Q: How does a binder grip a helical surface where leucines and alanines offer little to hydrogen-bond with, and charged side chains lie close by? The target is a phasin family protein from Hyphomicrobiales, and the binder is a nanobody.

Target: MAYGKLSENGLKTAIDQTKEAIQRGHDLLKTVAEKPTTKGLELVAASTPLLIEKLEQDLAKLEKALEKKSKA

Starting nanobody: QVQLQESGGGLVQPGGSLRLSCAASGSVSNLDLMGWYRQVPGKERELVATIHDDGRPNFADSARGRFTISRGNAKNTVYLQMNNLKPEDTAVYYCWSIIDLYTWESTWGQGTQVTVSS

A model of the two together, with the target as the first chain:
Amino acid sequence: MAYGKLSENGLKTAIDQTKEAIQRGHDLLKTVAEKPTTKGLELVAASTPLLIEKLEQDLAKLEKALEKKSKA
Amino acid sequence: QVQLQESGGGLVQPGGSLRLSCAASGSVSNLDLMGWYRQVPGKERELVATIHDDGRPNFADSARGRFTISRGNAKNTVYLQMNNLKPEDTAVYYCWSIIDLYTWESTWGQGTQVTVSS
Repeated sequence: MAYGKLSENGLKTAIDQTKEAIQRGHDLLKTVAEKPTTKGLELVAASTPLLIEKLEQDLAKLEKALEKKSKA
Repeated sequence: QVQLQESGGGLVQPGGSLRLSCAASGSVSNLDLMGWYRQVPGKERELVATIHDDGRPNFADSARGRFTISRGNAKNTVYLQMNNLKPEDTAVYYCWSIIDLYTWESTWGQGTQVTVSS
């Protein structure tokens, strides 16, 4: 996503959406940890932290882009 | 939207091999995680293998060492190579994918039957 083309409000919206996606990943991990699951569900949980890491990188870029827009 | 279509299932003798294919079509060009589940009648679906868009695979214990998973050049196709098949591998195999990482929405194919019998 080309963050520099988003408005200040567009960046705030994208930040909120990214935070919600990160929380959904954590909720998935909590659900798997609280209930006995098959080994297949454990494989999905094993991949989820890597996907959360990707989202956290996106969030950091979005927050940096918003900071630049707010100073301009 | 994204649609998944499996192919390559069939009847095979114990010790044989099959290669399953899954093609994604629709508006999404990069699927972060794709994989295969299987379901034996009367049991819950179980994950067999996953593969990230960078090619890193993960396998259930039942598949490790016998199955391999790979992605096509456009990353919209996933393959499951199944070797040394056993009767307990008999199931409907479903392609699965995360289709929106931000909502964690996923989708399933319609399934392809694999039958391992002498």

A: It has to cover nonpolar surface while finding partners for the polar groups it buries. All structures and binding effects here are computed, not measured. Numbering runs sequentially along each chain, without an antibody scheme.

Q: The first round is L101T/Y102F, in the nanobody's CDR3. Leu101 rests on target Leu51 and Leu55, while Tyr102 contacts Thr18, Ala21 and Leu55 and hydrogen-bonds to Asp58. What is your best estimate of the effect on binding?

A: It weakens, by this estimate, and no reliable pose emerges. Both nonpolar bulk and the tyrosine hydroxyl are removed, and either loss could matter.

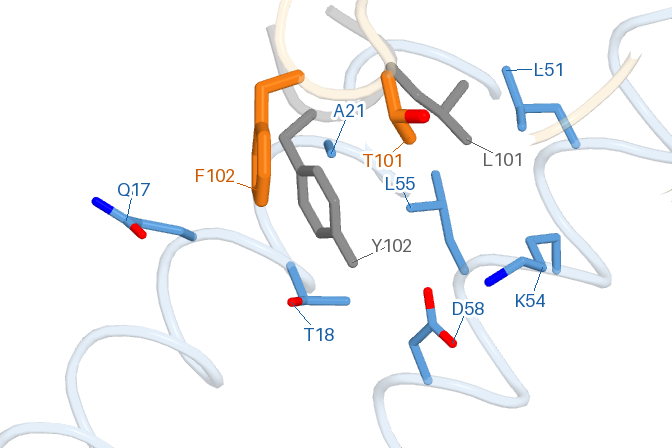
L101T/Y102F near target Thr18, Leu51, Leu55 and Asp58, with old side chains gray, new ones orange and target residues blue. Dashes in these pictures mark polar contacts in a single prediction; a bond that most other predictions lack is treated as absent in the text.

Q: What would you expect from L33F/T103D? Leu33 in CDR1 meets target Leu51, and Thr103 in CDR3 grazes Arg24.

A: Probably weaker binding. Phe33 spreads over Leu50, Leu51 and Lys54, and framework Glu44 reaches target Lys39, but Asp103 forms no salt bridge with Arg24. The broader contact does not explain the decline.

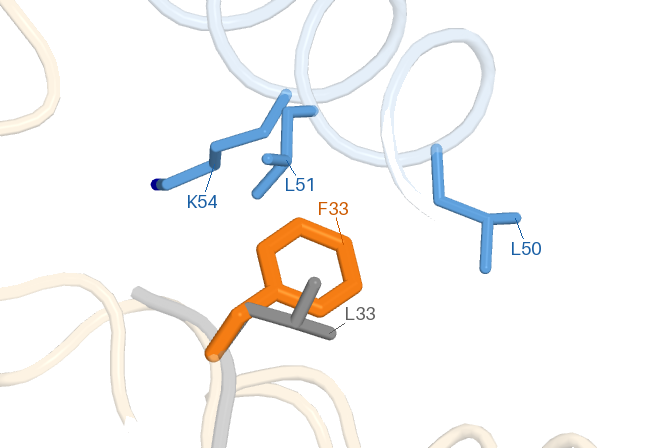
L33F beside target Leu50, Leu51 and Lys54, with the old binder laid onto the new pose.

Q: True or false: L33Y/R56S strengthens binding. Leu33 lies against target Leu51, and Arg56 in CDR2 brushes Leu50.

A: False; predicted binding weakens, with no dependable pose. An aromatic ring may fit poorly at 33, though both attempts include a second substitution.

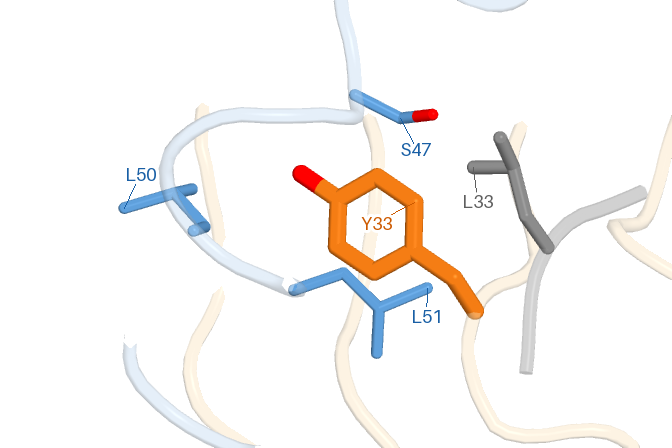
L33Y near target Ser47, Leu50 and Leu51.

Q: How do you rate L101Y/W104L? Leu101 covers target Leu51 and Leu55. Trp104 in CDR3 hydrogen-bonds to the Ala21 backbone and contacts Ala21, Arg24, Gly25, Thr48, Leu51, Ile52 and Leu55.

A: Predicted binding is far weaker, and the pose is uncertain. Leucine lacks tryptophan's broad ring and NH donor, a plausible cost, but Tyr101 may contribute.

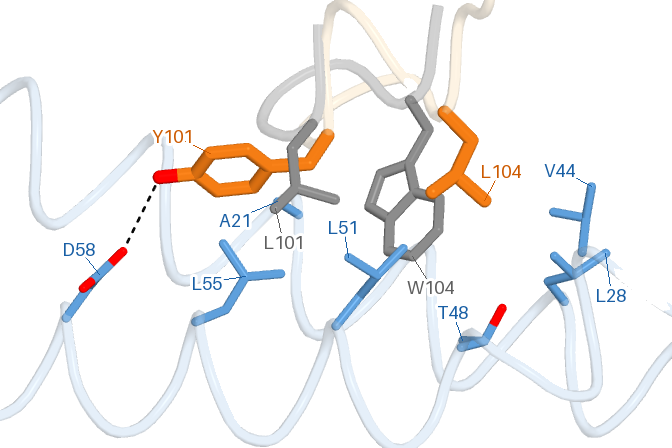
L101Y/W104L among target Ala21, Leu28, Thr48, Leu51 and Leu55.

Q: What should D54N do? The nanobody's Asp54, in CDR2, has no consistent target contact.

A: Probably strengthen binding, so it joins the running best. Asn54 only skims target Leu50, and Trp104 loses its packing against Ala21. Contacts explain little, but a neutral amide may be easier than a carboxylate to hold near a leucine.

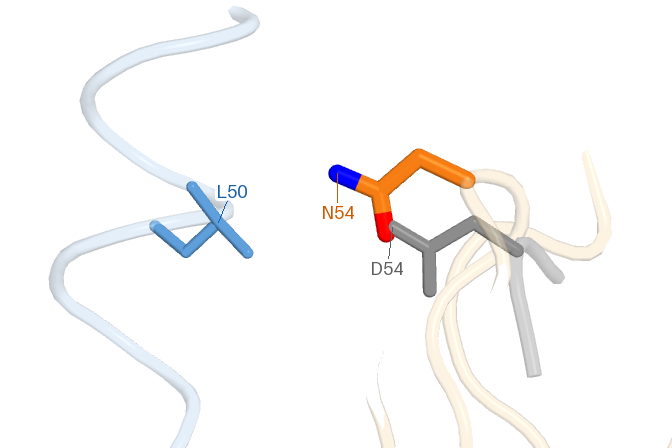
D54N beside target Leu50.

Q: True or false: L101H/Y102Q improves on that. Leu101 contacts target Leu51 and Leu55. Tyr102 meets Thr18, Ala21 and Leu55, bonds to Asp58, and now bonds through its backbone to Arg24.

A: False; computed binding is far weaker, without a trustworthy pose. Histidine may be too polar for the leucines, and flexible glutamine may replace a ring poorly.

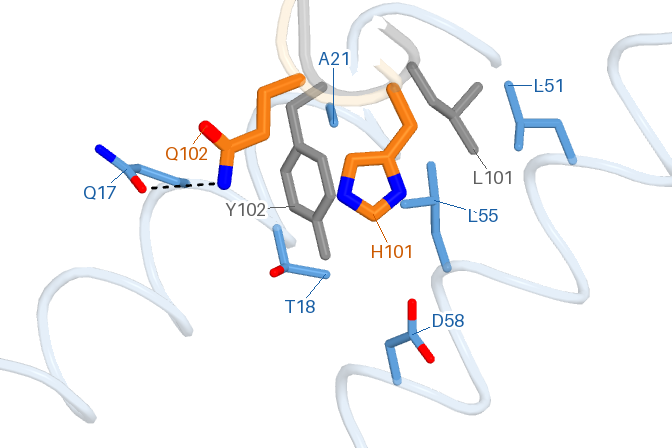
L101H/Y102Q near target Thr18, Ala21, Leu51, Leu55 and Asp58.

Q: What is your estimate for W96R/L101I? Trp96, at the base of CDR3, rests on target Val44, and Leu101 on Leu51 and Leu55.

A: Binding weakens, by this estimate. Ile101 keeps both leucine contacts and the nanobody's Asp32 gains one with Lys54, but Arg96 hardly reaches Val44. Exchanging that nonpolar cover for a charge is a likely cost, though isoleucine's branching could also matter.

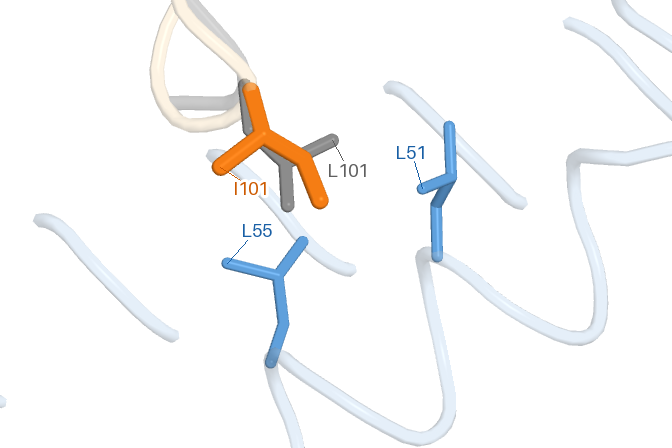
L101I against target Leu51 and Leu55.

Q: What do you expect of L101W/Y102T? Leu101 still sits on the two target leucines, and Tyr102 spans Thr18, Ala21 and Leu55 with its bonds to Arg24 and Asp58.

A: Probably much weaker binding, and the placement is unreliable. Tryptophan may crowd the leucines, while threonine is probably too short to reach Asp58.

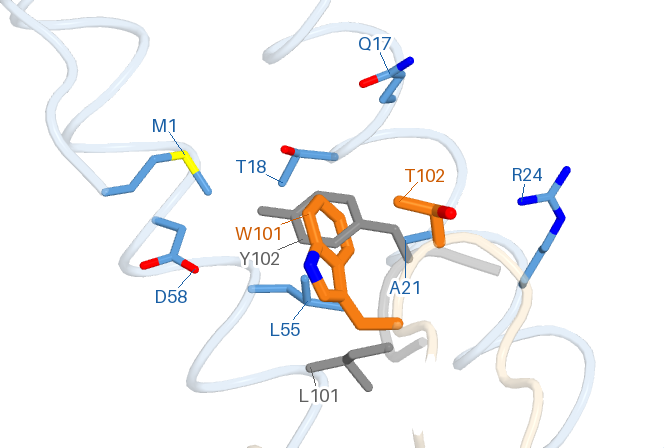
L101W/Y102T near target Thr18, Ala21, Arg24, Leu55 and Asp58.

Q: True or false: Y102F alone strengthens binding. It removes just the hydroxyl from the tyrosine that bonds to target Asp58.

A: False; predicted binding falls sharply. Phe102 contacts Gln17, Thr18 and Ala21 and keeps the backbone bond to Arg24, but loses Asp58 and Leu55. This isolated substitution suggests that a hydrogen-bond donor anchors the ring.

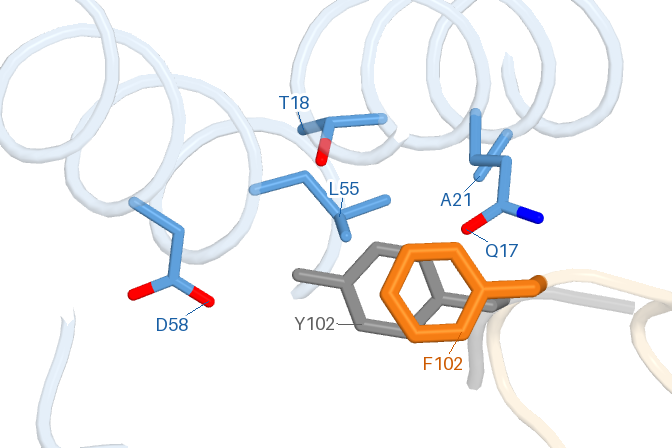
Y102F among target Gln17, Thr18, Ala21, Leu55 and Asp58.

Q: How would you judge L101F/T103I? Leu101 lies on target Leu51 and Leu55, and Thr103 just reaches Arg24.

A: Far weaker, by this estimate, with no settled pose. Every ring tried at 101 has fared badly, suggesting limited room, although none was tried alone.

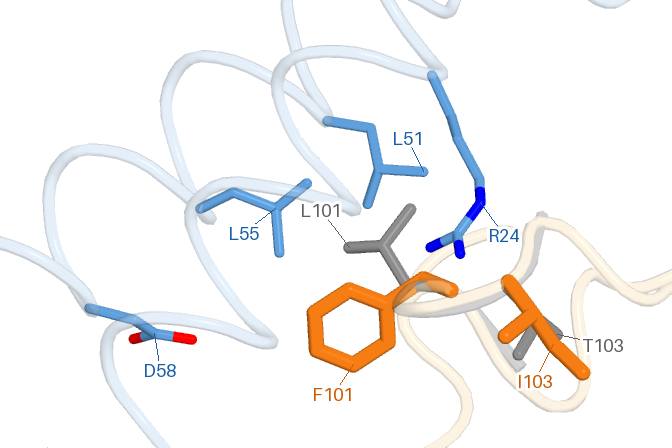
L101F/T103I near target Arg24, Leu51, Leu55 and Asp58.

Q: What would L33M/W104Q do? Leu33 now contacts target Ser47 and Leu51. Trp104 bonds to the Ala21 backbone and touches Arg24, Gly25, Leu28, Thr48, Leu51 and Leu55.

A: Probably weaken binding greatly; no convincing pose is found. Glutamine can donate a hydrogen bond but is unlikely to fill tryptophan's space between the helices. Methionine's share is unknown.

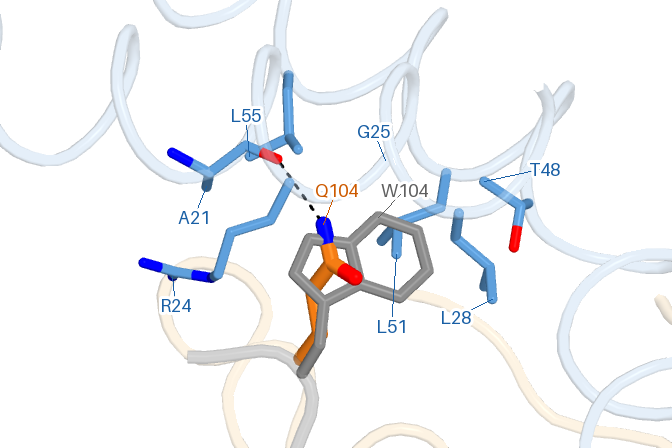
W104Q among target Ala21, Arg24, Gly25, Leu28, Thr48 and Leu51.

Q: True or false: D32E/P57A strengthens binding. Asp32 in CDR1 forms a salt bridge with target Lys54, and Pro57 in CDR2 makes no lasting contact.

A: True; predicted binding improves, and both enter the running best. Glu32 lies against Lys54 without the salt bridge, Ala57 stays off the target, and framework Glu46 picks up target Lys39. Longer reach or a freer CDR2 backbone might help, but the contacts do not decide it.

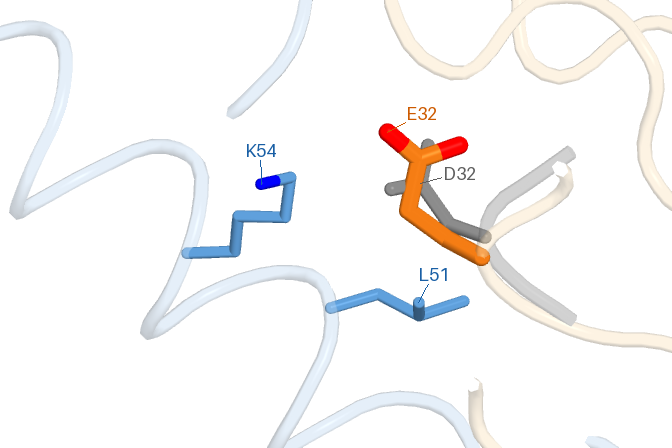
D32E near target Leu51 and Lys54.

Q: What is your estimate for R56V/Y102H? Arg56 skims target Leu50. Tyr102 contacts Gln17, Thr18, Ala21 and Leu55, with hydrogen bonds to Thr18, Asp58 and, through its backbone, Arg24.

A: Binding strengthens, by this estimate, and both are kept. Val56 has no regular contact. His102 bonds to Thr18 and Asp58 and nestles against Leu55. Leu101 gains Lys54, Thr103 takes over the backbone bond to Arg24, and Trp104 regains Ala21, while Glu46 leaves Lys39. A smaller ring that retains the polar bonds may seat CDR3 better, though removing arginine could also help.

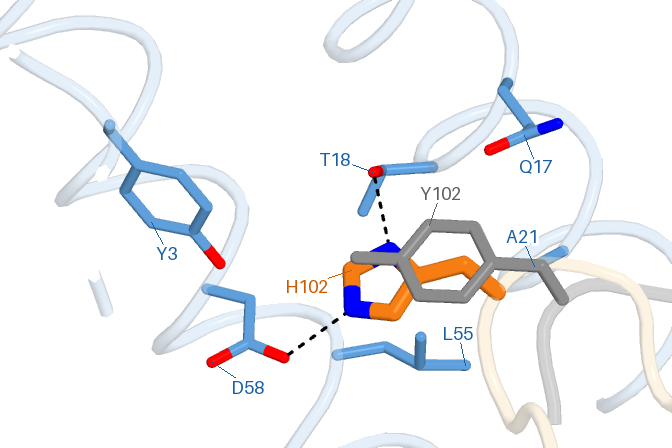
Y102H among target Thr18, Ala21, Leu55 and Asp58.

Q: What do you expect from H52F/H102Y? His52 in CDR2 rests on target Leu50, and His102 bonds to Thr18 and Asp58.

A: Probably far weaker binding. Phe52 covers Ser47, Leu50 and Leu51, and Tyr102 bonds to Asp58 but not Thr18. The nanobody's Tyr37 gains a bond to the Leu43 backbone and Asp53 a salt bridge with Lys54, yet Leu33 loses Val44, and framework Leu47 loses Gly40 and Leu43. The larger rings may shift the binder, with neither separately to blame.

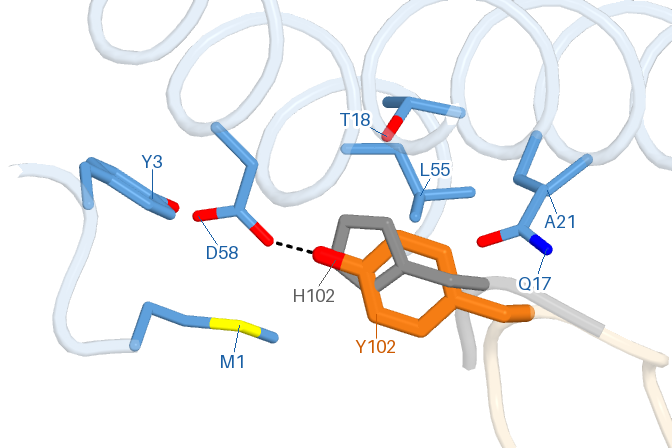
H102Y near target Met1, Thr18, Ala21, Leu55 and Asp58.

Q: True or false: F59G strengthens binding. Phe59 in CDR2 has only a glancing contact with target Leu43.

A: False; modelled binding weakens. Gly59 still grazes Leu43, but Trp96 loses Val44. The phenylalanine may brace the nanobody in a way that flexible glycine cannot.

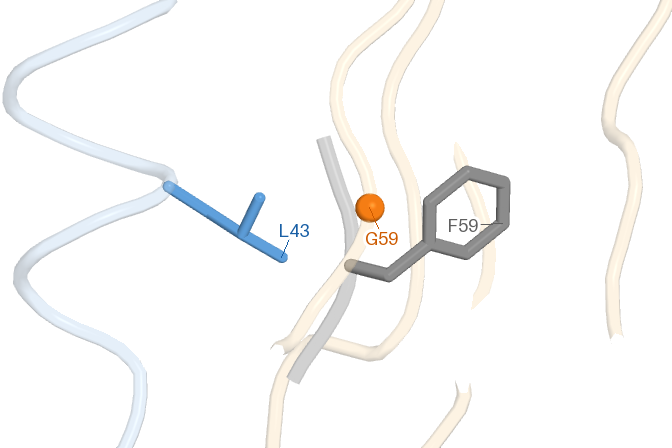
F59G near target Leu43.

Q: How do you rate N58T? The nanobody's Asn58, in CDR2, sits against target Ala46.

A: Predicted binding drops steeply. Thr58 keeps Ala46, Thr50 gains a bond to Ser47, and Val56 meets Leu50. However, packing is lost between Leu33 and Val44, Thr50 and Leu43, and Trp104 and Leu28. Threonine's branch may tilt the interface.

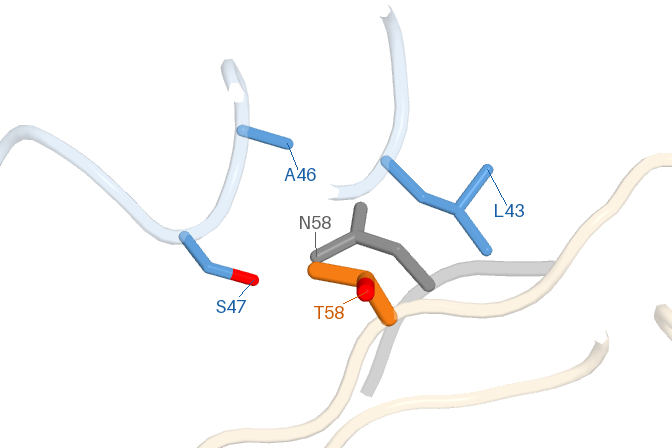
N58T beside target Leu43, Ala46 and Ser47.

Q: What would you expect of N54D? The nanobody's Asn54 lightly touches target Leu50.

A: Probably much weaker binding. Asp54 makes no stable contact. His52 gains Leu51, Val56 gains Leu50 and Asp53 pairs with Lys54, but Leu101 loses Lys54 and His102 lets go of Asp58. Both directions of this swap favor asparagine, suggesting that a negative charge here disturbs the wider fit.

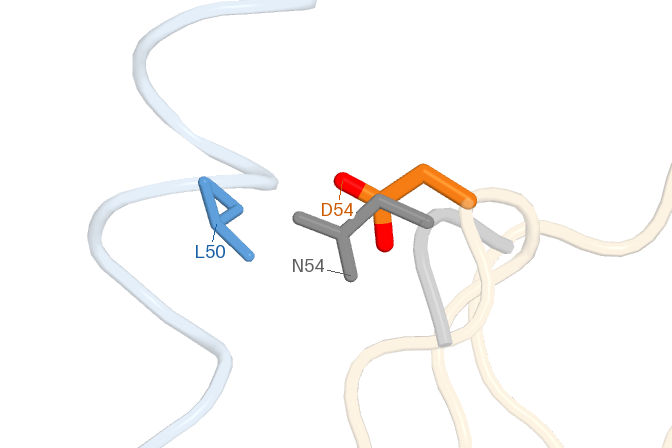
N54D beside target Leu50.

Q: Which design is best overall?

A: The one carrying D32E/D54N/R56V/P57A/Y102H. Its predicted binding is far better than the start's, and its interface is modelled with confidence.

Final nanobody: QVQLQESGGGLVQPGGSLRLSCAASGSVSNLELMGWYRQVPGKERELVATIHDNGVANFADSARGRFTISRGNAKNTVYLQMNNLKPEDTAVYYCWSIIDLHTWESTWGQGTQVTVSS

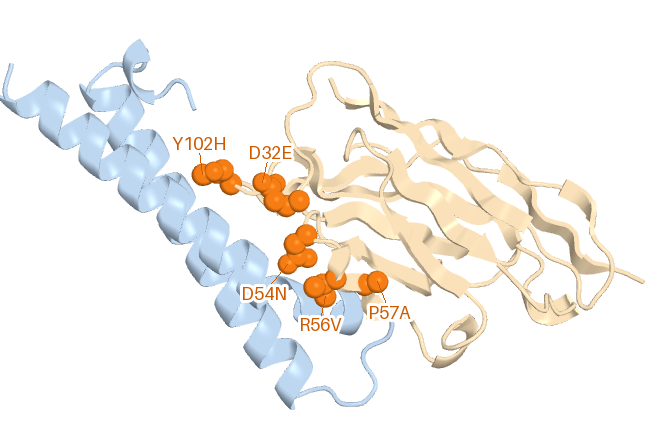
The final complex, with the target pale blue, the binder pale orange and side chains that differ from the start as orange spheres.

Q: What does this target want from a binder?

A: The predictions favor a CDR3 with tryptophan at 104, lying between the helices and bonding to the Ala21 backbone, and leucine at 101 over Leu51 and Leu55. Position 102 suits a ring that can hydrogen-bond to Asp58, with histidine in the best design. Around them, the nanobody's Leu33, Leu47, Thr50, His52 and Trp96 cover the target from Gly40 to Leu51, and Glu32 meets Lys54. Single substitutions support keeping asparagine at binder positions 54 and 58 and phenylalanine at 59.

The predictions argue against aspartate at 54 and phenylalanine at 102. Less firmly, because the evidence comes from paired substitutions, they disfavor rings at 33 and 101, smaller residues at 104, phenylalanine at 52 and arginine at 96. Added contacts often accompany weaker predicted binding, so a substitution is best judged by what happens across the whole interface.